Minibinder variants against a Pseudoalteromonas DUF3293 protein

The target was a DUF3293 domain-containing protein from Pseudoalteromonas.

Target sequence: MIEETLWQIYQLSYFQSTCRVMPYQTVTGHQSGAIISVWNPHGQNLTLAHNKRLERSAMRYLRDQNVAYKRLWGGNKDMSYRELSIFVPCSLQQAQHLSVHFKQLAFYYVSARGRVSLHCSKQTKPMCFVSKHLKKRWIASHA

Starting minibinder sequence: MTEKEIKKEAREVKKEAKKEFRKYVKKNKADPTDGGLAYRFLLGFAMKELKHASKKTKKIFVEEFFDGVNFFKIGNLLD

Computed backbone of the complex, before any changes:
């Protein structure tokens, strides 16, 4: 079960491409789908080295399962804290299954029109509205 | 408590949490630029502070407490 304070913190997330010039549309392709972290399973803060190993394992799993995905960062507003995540075009049910596989407490779902909702992976909390459109939570600025 | 009062408390607790993180860094000779460590410390501090708070209070507090936090700079304060 997700502690309520952590649940509130998840509602403050922002997203950014791993490439400086990639806008959110090139990540989502105007498709509905999930944003799921592949770092820090169980909501634990692991070392960078450990998270990089999990990341490689996750990408191998997705390739072996023929799951289309795009990489992105999920984190706070200035990305001073961030976790490597994936966007997967899929149904909400598929998203929930995948988030459980990656041992995540929560995931985001993006509608085809860009609406962002927060979901509990084990369904012990009701769906929560995050943003009217992903672009409002997309960090496009570059150094 | 009103929303204004909750936000004021969140700002006060944030100041104390940053101070305690700096003490933790000195005592444990930790890396003050480790953003993940800073995040975990501040998250734990907020969760402890809000353990018995209502859902409404948690939402308002959390939004204010984490507003504008740069986790790379919390432990490395220059006067």
């Amino acid at each position: 079960m997700i502690e309520e304070t952590l649940w509130q913190i998840y509602q403050l997330s922002y997203f950014q491409s791993t490439c400086r010039v990639m806008p959110y549309q090139t990540v989502t392709g105007h498709q509905s789908g999930a944003i799921i972290s592949v770092w820090n399973p169980h909501g634990q803060n692991l070392t960078l080295a450990h998270n990089k190993r999990l990341e490689r394992s996750a990408m191998r799993y997705l390739r072996d399962q023929n799951v289309a995905y795009k990489r992105l960062w999920g984190g706070n507003k200035d990305m001073s804290y961030r976790e490597l995540s994936i966007f997967v075009p899929c149904s909400l049910q598929q998203a929930q299954h995948l988030s459980v596989h990656f041992k995540q407490l929560a995931f985001y779902y993006v509608s085809a029109r860009g609406r962002v909702s927060l979901h509990c992976s084990k369904q012990t909390k009701p769906m929560c509205f995050v943003s009217k459109h992903l672009k409002k939570r997309w960090i496009a600025s570059h150094a | 408590m009103t929303e204004k009062e909750i936000k004021k408390e969140a700002r006060e607790v944030k100041k104390e949490a940053k101070k305690e993180f700096r003490k933790y860094v000195k005592k444990n000779k930790a890396d003050p630029t480790d953003g993940g460590l800073a995040y975990r410390f501040l998250l734990g501090f907020a969760m402890k502070e809000l353990k018995h708070a209502s859902k409404k209070t948690k939402k308002i507090f959390v939004e204010e407490f984490f507003d504008g936090v740069n986790f790379f700079k919390i432990g490395n304060l220059l006067d």

All structures and effects on binding described here were inferred by computation, and none was measured.

Trial 1. Lys55→Arg, in the binder's third helix, was heavily disfavored by the calculation, and the starting design remained the incumbent. Lys55 had rested against target Glu4, whereas the variant could not be placed reliably on the target. Arginine keeps the positive charge, so its broader guanidinium tip may have fitted poorly, but there were no dependable new contacts to support that reading.

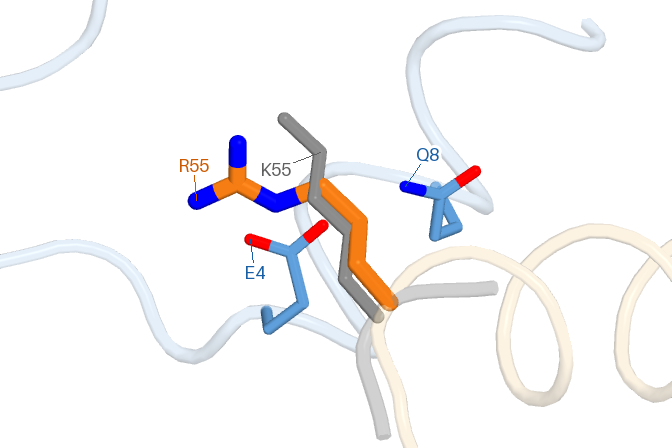
Binder Lys55→Arg near target Glu4 and Gln8, with the old side chain in gray, the new one in orange and target residues in blue. These views use one predicted model apiece and draw its polar contacts as dashes; a bond that most other predictions lack is treated as absent in the text.

Trial 2. Phe66→Val/Phe72→Tyr was expected to give a much weaker binder than the incumbent. Binder Phe66, in helix 3, had lain against target Ile9, and Phe72, in the following loop, against target Ser80. No trustworthy complex emerged for the variant. Valine offers less nonpolar surface to an isoleucine, and tyrosine adds a hydroxyl that needs water or a partner, so either swap could have been responsible.

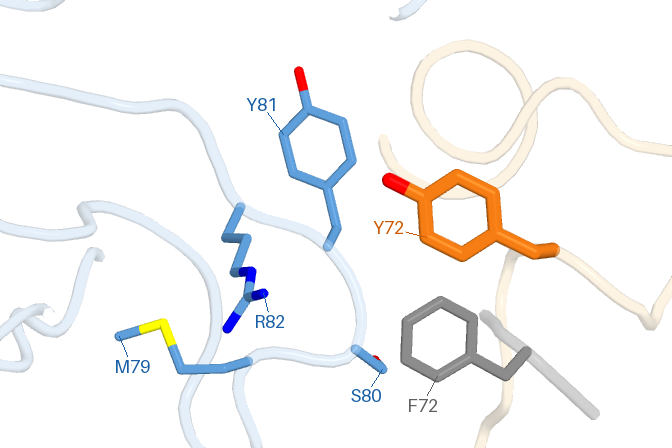
Binder Phe72→Tyr beside target Met79, Ser80, Tyr81 and Arg82.

Trial 3. Gly36→Asn/Arg40→Phe, both in binder helix 2, was strongly favored by the calculation and became the incumbent. Gly36 had hydrogen-bonded through its backbone to target Asn45; Asn36 instead leaned on target Tyr81 and hydrogen-bonded to the backbone of target Arg82. Where Arg40 had touched target Asn45, Phe40 spread across target Asn40, Gln44 and Asn45, plausibly because a flat ring lies well against planar amides. Elsewhere, binder Tyr39 reached target Ile9 and binder Lys58 reached target Thr5, while binder Asn70 lost its hydrogen bond to target Asp78. The gain could not be assigned to either swap alone.

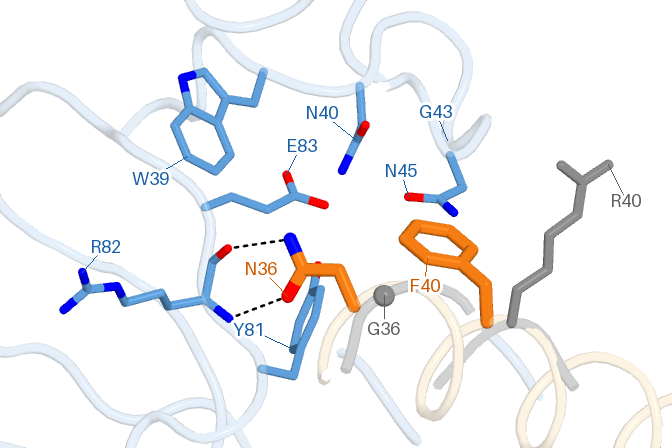
Binder Gly36→Asn/Arg40→Phe among target Trp39, Asn40, Gly43, Asn45, Tyr81, Arg82 and Glu83.

Trial 4. With Gly35→Thr/Lys58→Tyr, the design was expected to be a far weaker binder, and both swaps were dropped. Binder Gly35, in helix 2, had only grazed target Ser80 and Tyr81. Binder Lys58, in helix 3, had formed a salt bridge with target Glu3 and touched target Glu4 and Thr5. The variant's placement was uncertain. Removing a positive charge beside acidic residues may have hurt, as may adding a branched side chain where glycine had none.

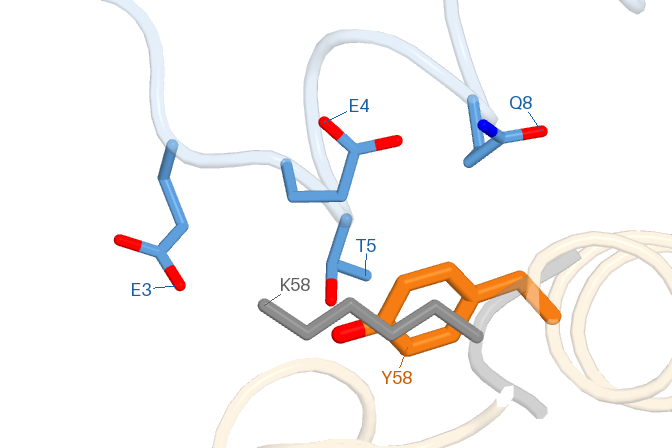
Binder Lys58→Tyr with target Glu3, Glu4, Thr5 and Gln8.

Trial 5. Phe72→Leu left predicted binding essentially unchanged, so the incumbent kept its phenylalanine. In this binder loop position, the old and new side chains both sat against target Ser80. That contact apparently did not require an aromatic ring.

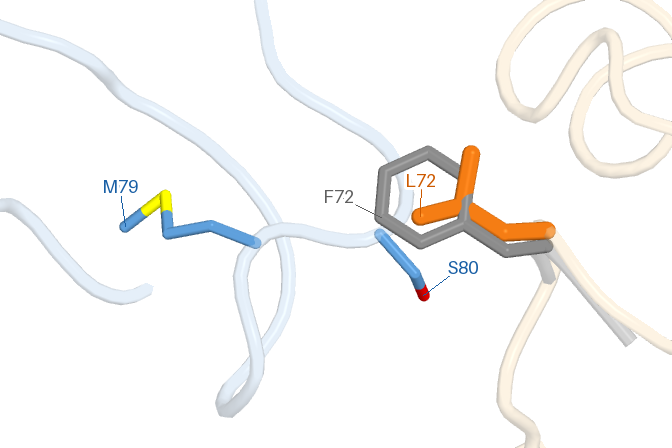
Binder Phe72→Leu next to target Met79 and Ser80.

Trial 6. Asn36→Ser was neither favored nor disfavored by the calculation and was not carried forward. Serine stayed against target Tyr81 but hydrogen-bonded to target Asn45 in place of the target Arg82 backbone. Binder Phe40 traded target Asn40 for Tyr81, binder Asn70 met target Asp78, and binder Lys58 left target Thr5. A small polar side chain at binder position 36 seemed able to use either hydrogen-bond partner.

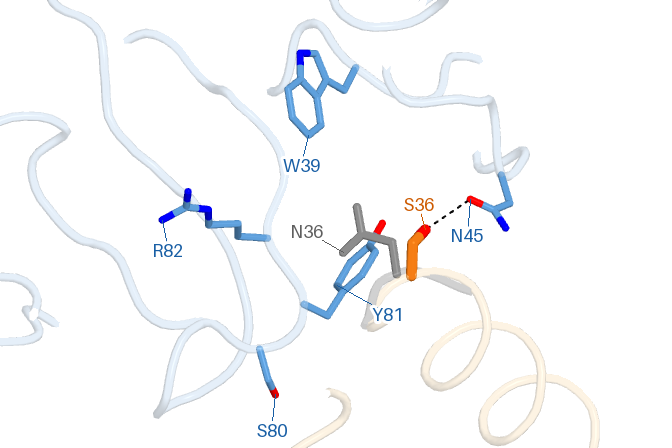
Binder Asn36→Ser among target Trp39, Asn45, Ser80, Tyr81 and Arg82.

Trial 7. Val69→His, in the binder loop after helix 3, was sharply disfavored, and the incumbent stood. The Val69 backbone had hydrogen-bonded to target Asn76; histidine lost that bond and lay against target Lys77, while binder Phe71 also parted from target Asn76. Binder Phe40 and Lys58 changed contacts as they had in trial 6, where there was no net cost. The likelier cause was therefore the loop, which the larger imidazole may have drawn away from target Asn76.

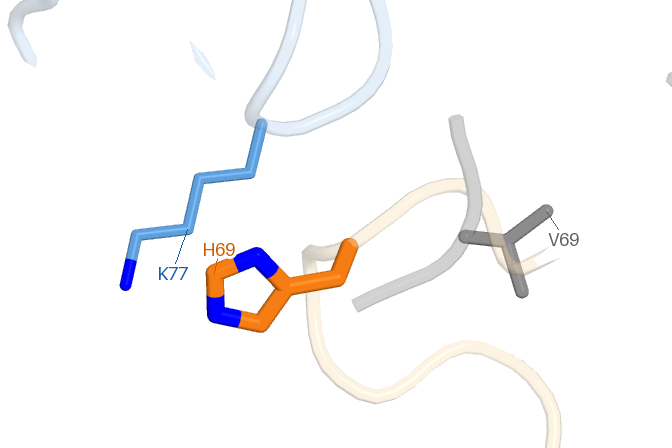
Binder Val69→His near target Lys77, with the old binder laid onto the new pose.

Trial 8. Lys59→Arg/Phe66→Leu, both in binder helix 3, was expected to bind much more weakly and was set aside. Arg59 still met target Gln8, and Leu66 still met target Ile9. Binder Phe40 gained target Tyr81 and binder Glu63 settled against target Leu12, but binder Asn36 lost its hydrogen bond to the target Arg82 backbone. Leucine may have covered the isoleucine less fully than a ring did, although these modest changes neither explained so large a drop nor singled out a swap.

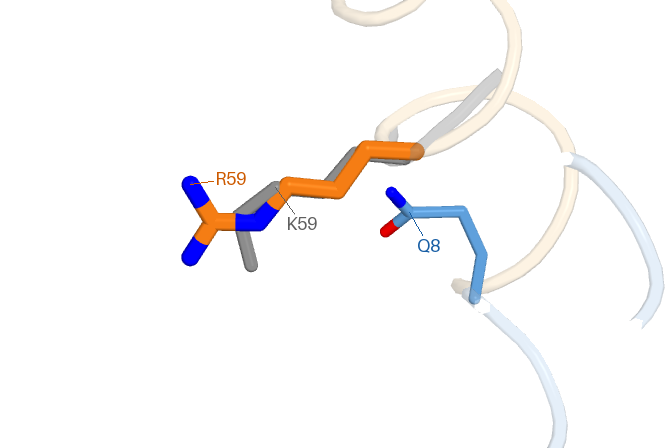
Binder Lys59→Arg beside target Gln8.

Trial 9. Asn36→Lys was strongly disfavored relative to the incumbent. Asparagine had fitted against target Tyr81 and the backbone of target Arg82; with lysine, the model found no convincing binding arrangement. Since serine had been tolerated here, lysine's length or charge was the probable difficulty.

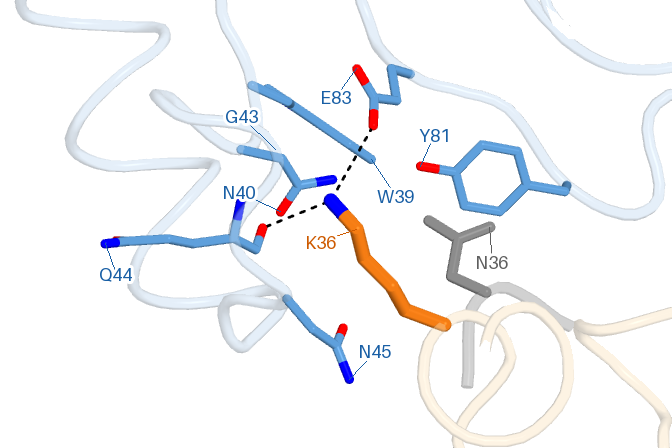
Binder Asn36→Lys with target Trp39, Asn40, Gly43, Gln44, Asn45, Tyr81 and Glu83.

Trial 10. Asn36→Met gave a design expected to be a far weaker binder, so asparagine stayed. The modelled complex was too uncertain to show what became of the contacts with target Tyr81 and Arg82. Methionine is long like lysine but uncharged, which suggested that charge alone was not the problem and that this site suited a short side chain able to hydrogen-bond.

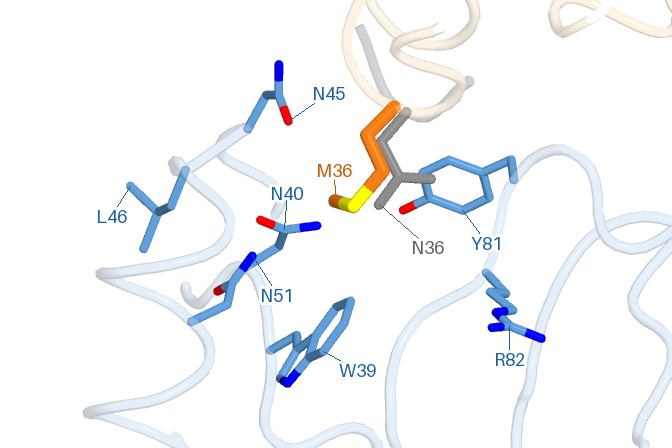
Binder Asn36→Met with target Trp39, Asn40, Asn45, Leu46, Asn51, Tyr81 and Arg82.

Trial 11. Tyr39→Arg/Phe40→Val was disfavored by a wide margin and was not kept. In binder helix 2, Tyr39 had spanned target Ile9 and Tyr81, and Phe40 had covered target Asn40, Gln44 and Asn45. The variant had no reliable position on the target. Replacing neighboring rings with a charged chain and a small branched one presumably removed much of the packing surface, though each swap's share was unknown.

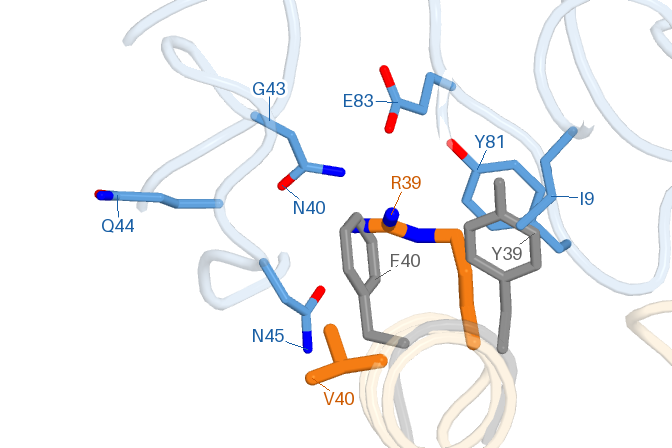
Binder Tyr39→Arg/Phe40→Val near target Ile9, Asn40, Gln44, Asn45 and Tyr81, with the variant laid onto the earlier design's pose.

Trial 12. Phe40→Val, made alone, was expected to yield a much weaker binder, leaving the incumbent in place. Valine retained target Asn45 but no longer reached target Asn40 or Gln44. Binder Asn36 also lost its bond to the target Arg82 backbone, and binder Lys58 its contact with target Thr5. This isolated the advantage of phenylalanine over valine, and suggested that the ring both covered the target loop and helped seat the rest of the binder.

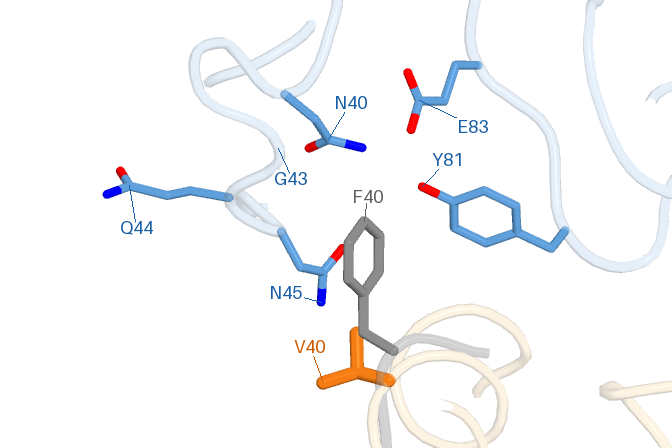
Binder Phe40→Val among target Asn40, Gly43, Gln44, Asn45, Tyr81 and Glu83.

Trial 13. Lys55→Glu/Lys58→Tyr was heavily disfavored by the calculation and was discarded. Both binder lysines had touched target Glu4, with Lys58 also meeting target Thr5 and pairing with target Glu3. New contacts could not be assigned with confidence. Together the swaps removed the salt-bridging amine and brought a carboxylate toward an acidic stretch, making poor charge matching a reasonable inference.

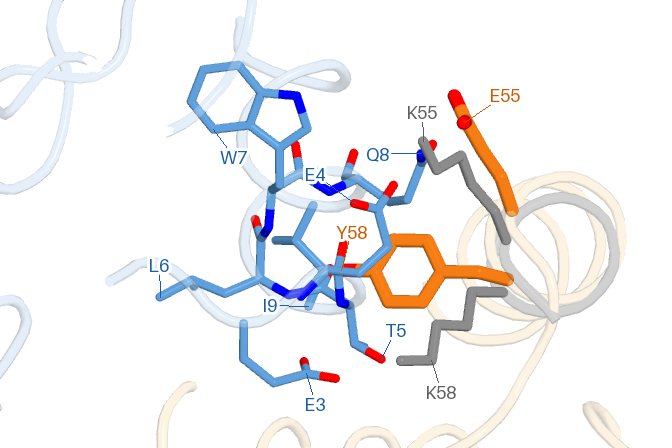
Binder Lys55→Glu/Lys58→Tyr along target Glu3 through Ile9, with the variant laid onto the earlier design's pose.

Trial 14. After Ala46→Lys/Glu63→Asn, the design was expected to be a far weaker binder, and the incumbent was retained. Binder Ala46, in helix 2, had merely brushed target Thr5, as binder Glu63, in helix 3, had target Leu12. The variant gave no dependable complex, and such faint contacts did not explain why. A long lysine may have lacked room in alanine's place, or asparagine may have made helix 3 less stable.

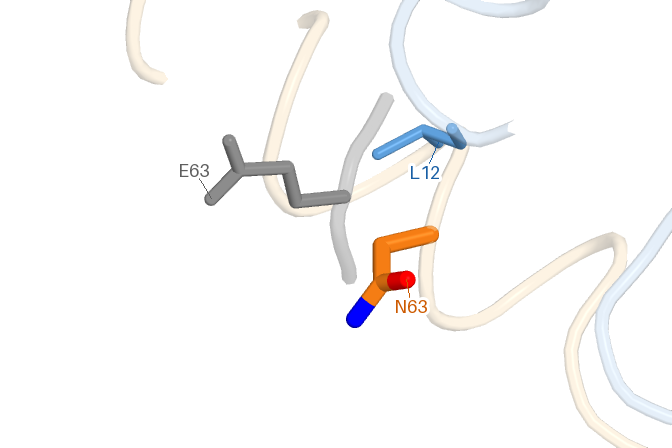
Binder Glu63→Asn next to target Leu12.

Trial 15. Phe40→Val/Phe72→Met was strongly disfavored, and neither swap was adopted. Binder Met72 kept the contact with target Ser80, while Val40 held target Asn45 but gave up target Asn40 and Gln44. Binder Asn36 and Lys58 suffered the same losses as in trial 12. Valine alone had been enough for a large drop, so little could be concluded about methionine.

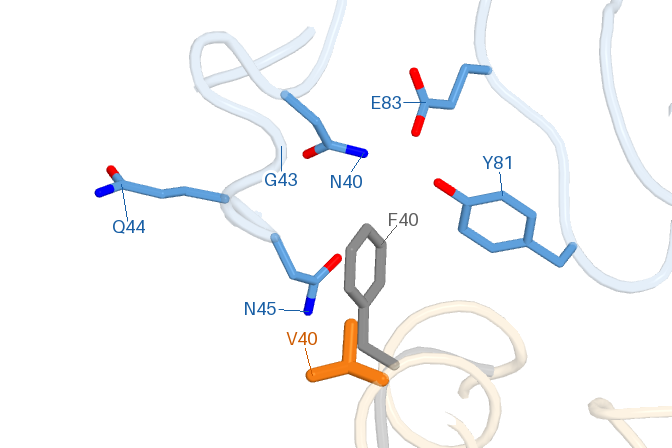
Binder Phe40→Val shown with target Asn40, Gly43, Gln44, Asn45, Tyr81 and Glu83.

Trial 16. Phe40→Asn/Phe66→Gly was expected to weaken binding greatly, and the incumbent stood. The swaps removed the binder rings that had lain on the target loop around Asn45 and on target Ile9, and the resulting placement was doubtful. Lost packing at either site could have contributed, as could glycine's tendency to loosen a helix.

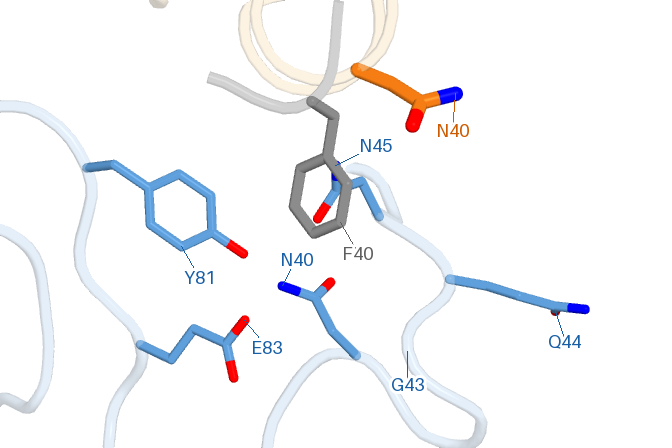
Binder Phe40→Asn near the target's Asn40, Gly43, Gln44, Asn45, Tyr81 and Glu83.

Trial 17. Leu43→Val, in binder helix 2, was expected to give a stronger binder and became the incumbent. Leucine had contacted target Leu6 and Ile9; valine kept only Ile9, while binder Phe66 newly reached target Leu12. The shorter, still nonpolar side chain may have let the target helix settle more snugly against binder helix 3.

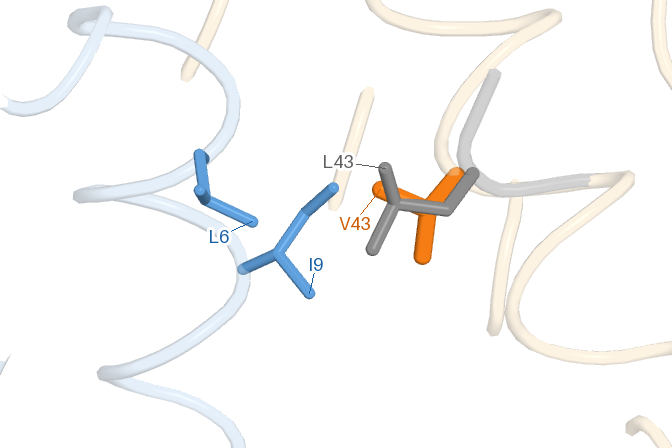
Binder Leu43→Val beside target Leu6 and Ile9.

Trial 18. Leu50→Val/Phe66→Tyr was heavily disfavored against the new incumbent and was not kept. In binder helix 2, Val50 made fuller contact with target Thr5, which leucine had only skimmed. Binder Tyr66 lay against target Ile9 and Leu12, just as phenylalanine had. The contacts therefore did not account for the result. A hydroxyl near nonpolar side chains, or poorer packing within the binder after shortening Leu50, might have been costly.

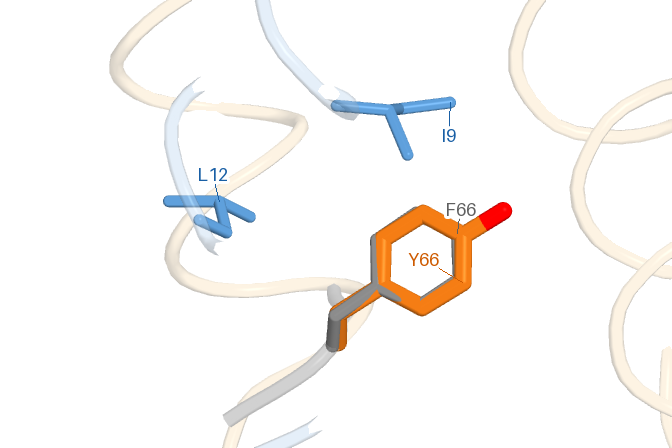
Binder Phe66→Tyr beside target Ile9 and Leu12.

The best design overall was the incumbent from trial 17, carrying Gly36→Asn/Arg40→Phe/Leu43→Val. It was expected to be a far stronger binder than the start, and its interface was predicted with confidence.

Final minibinder sequence: MTEKEIKKEAREVKKEAKKEFRKYVKKNKADPTDGNLAYFFLVGFAMKELKHASKKTKKIFVEEFFDGVNFFKIGNLLD

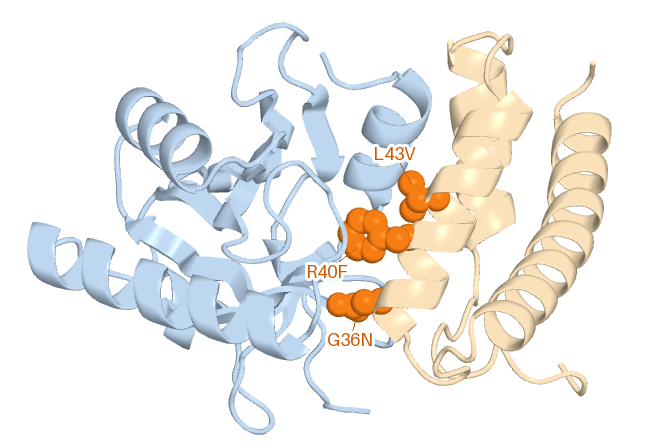
The whole final complex, with the target in pale blue, the binder in pale orange and the side chains that differ from the start as orange spheres.

Against this target's loops, the predictions favored a broad ring at binder position 40, where phenylalanine covered target Asn40, Gln44 and Asn45, and a short polar residue, asparagine or serine, at binder position 36 beside target Tyr81. Against the target helix, they favored a nonpolar cluster of binder Tyr39, Val43, Val62 and Phe66 around target Ile9, extending to Leu12, with valine preferred over leucine at binder position 43. The favored design also faced target Glu3 and Glu4 with binder Lys55 and Lys58, and held target Asn76 and Ser80 through the backbones of binder Val69 and Phe71. Binder position 72 accepted either phenylalanine or leucine.

On the binder, the predictions argued against long side chains at position 36, valine at 40, arginine at 55 and histidine at 69. Every variant that replaced binder Tyr39, Lys58 or Phe66 was also strongly disfavored, but each carried a second swap, so the case for keeping those residues was less direct.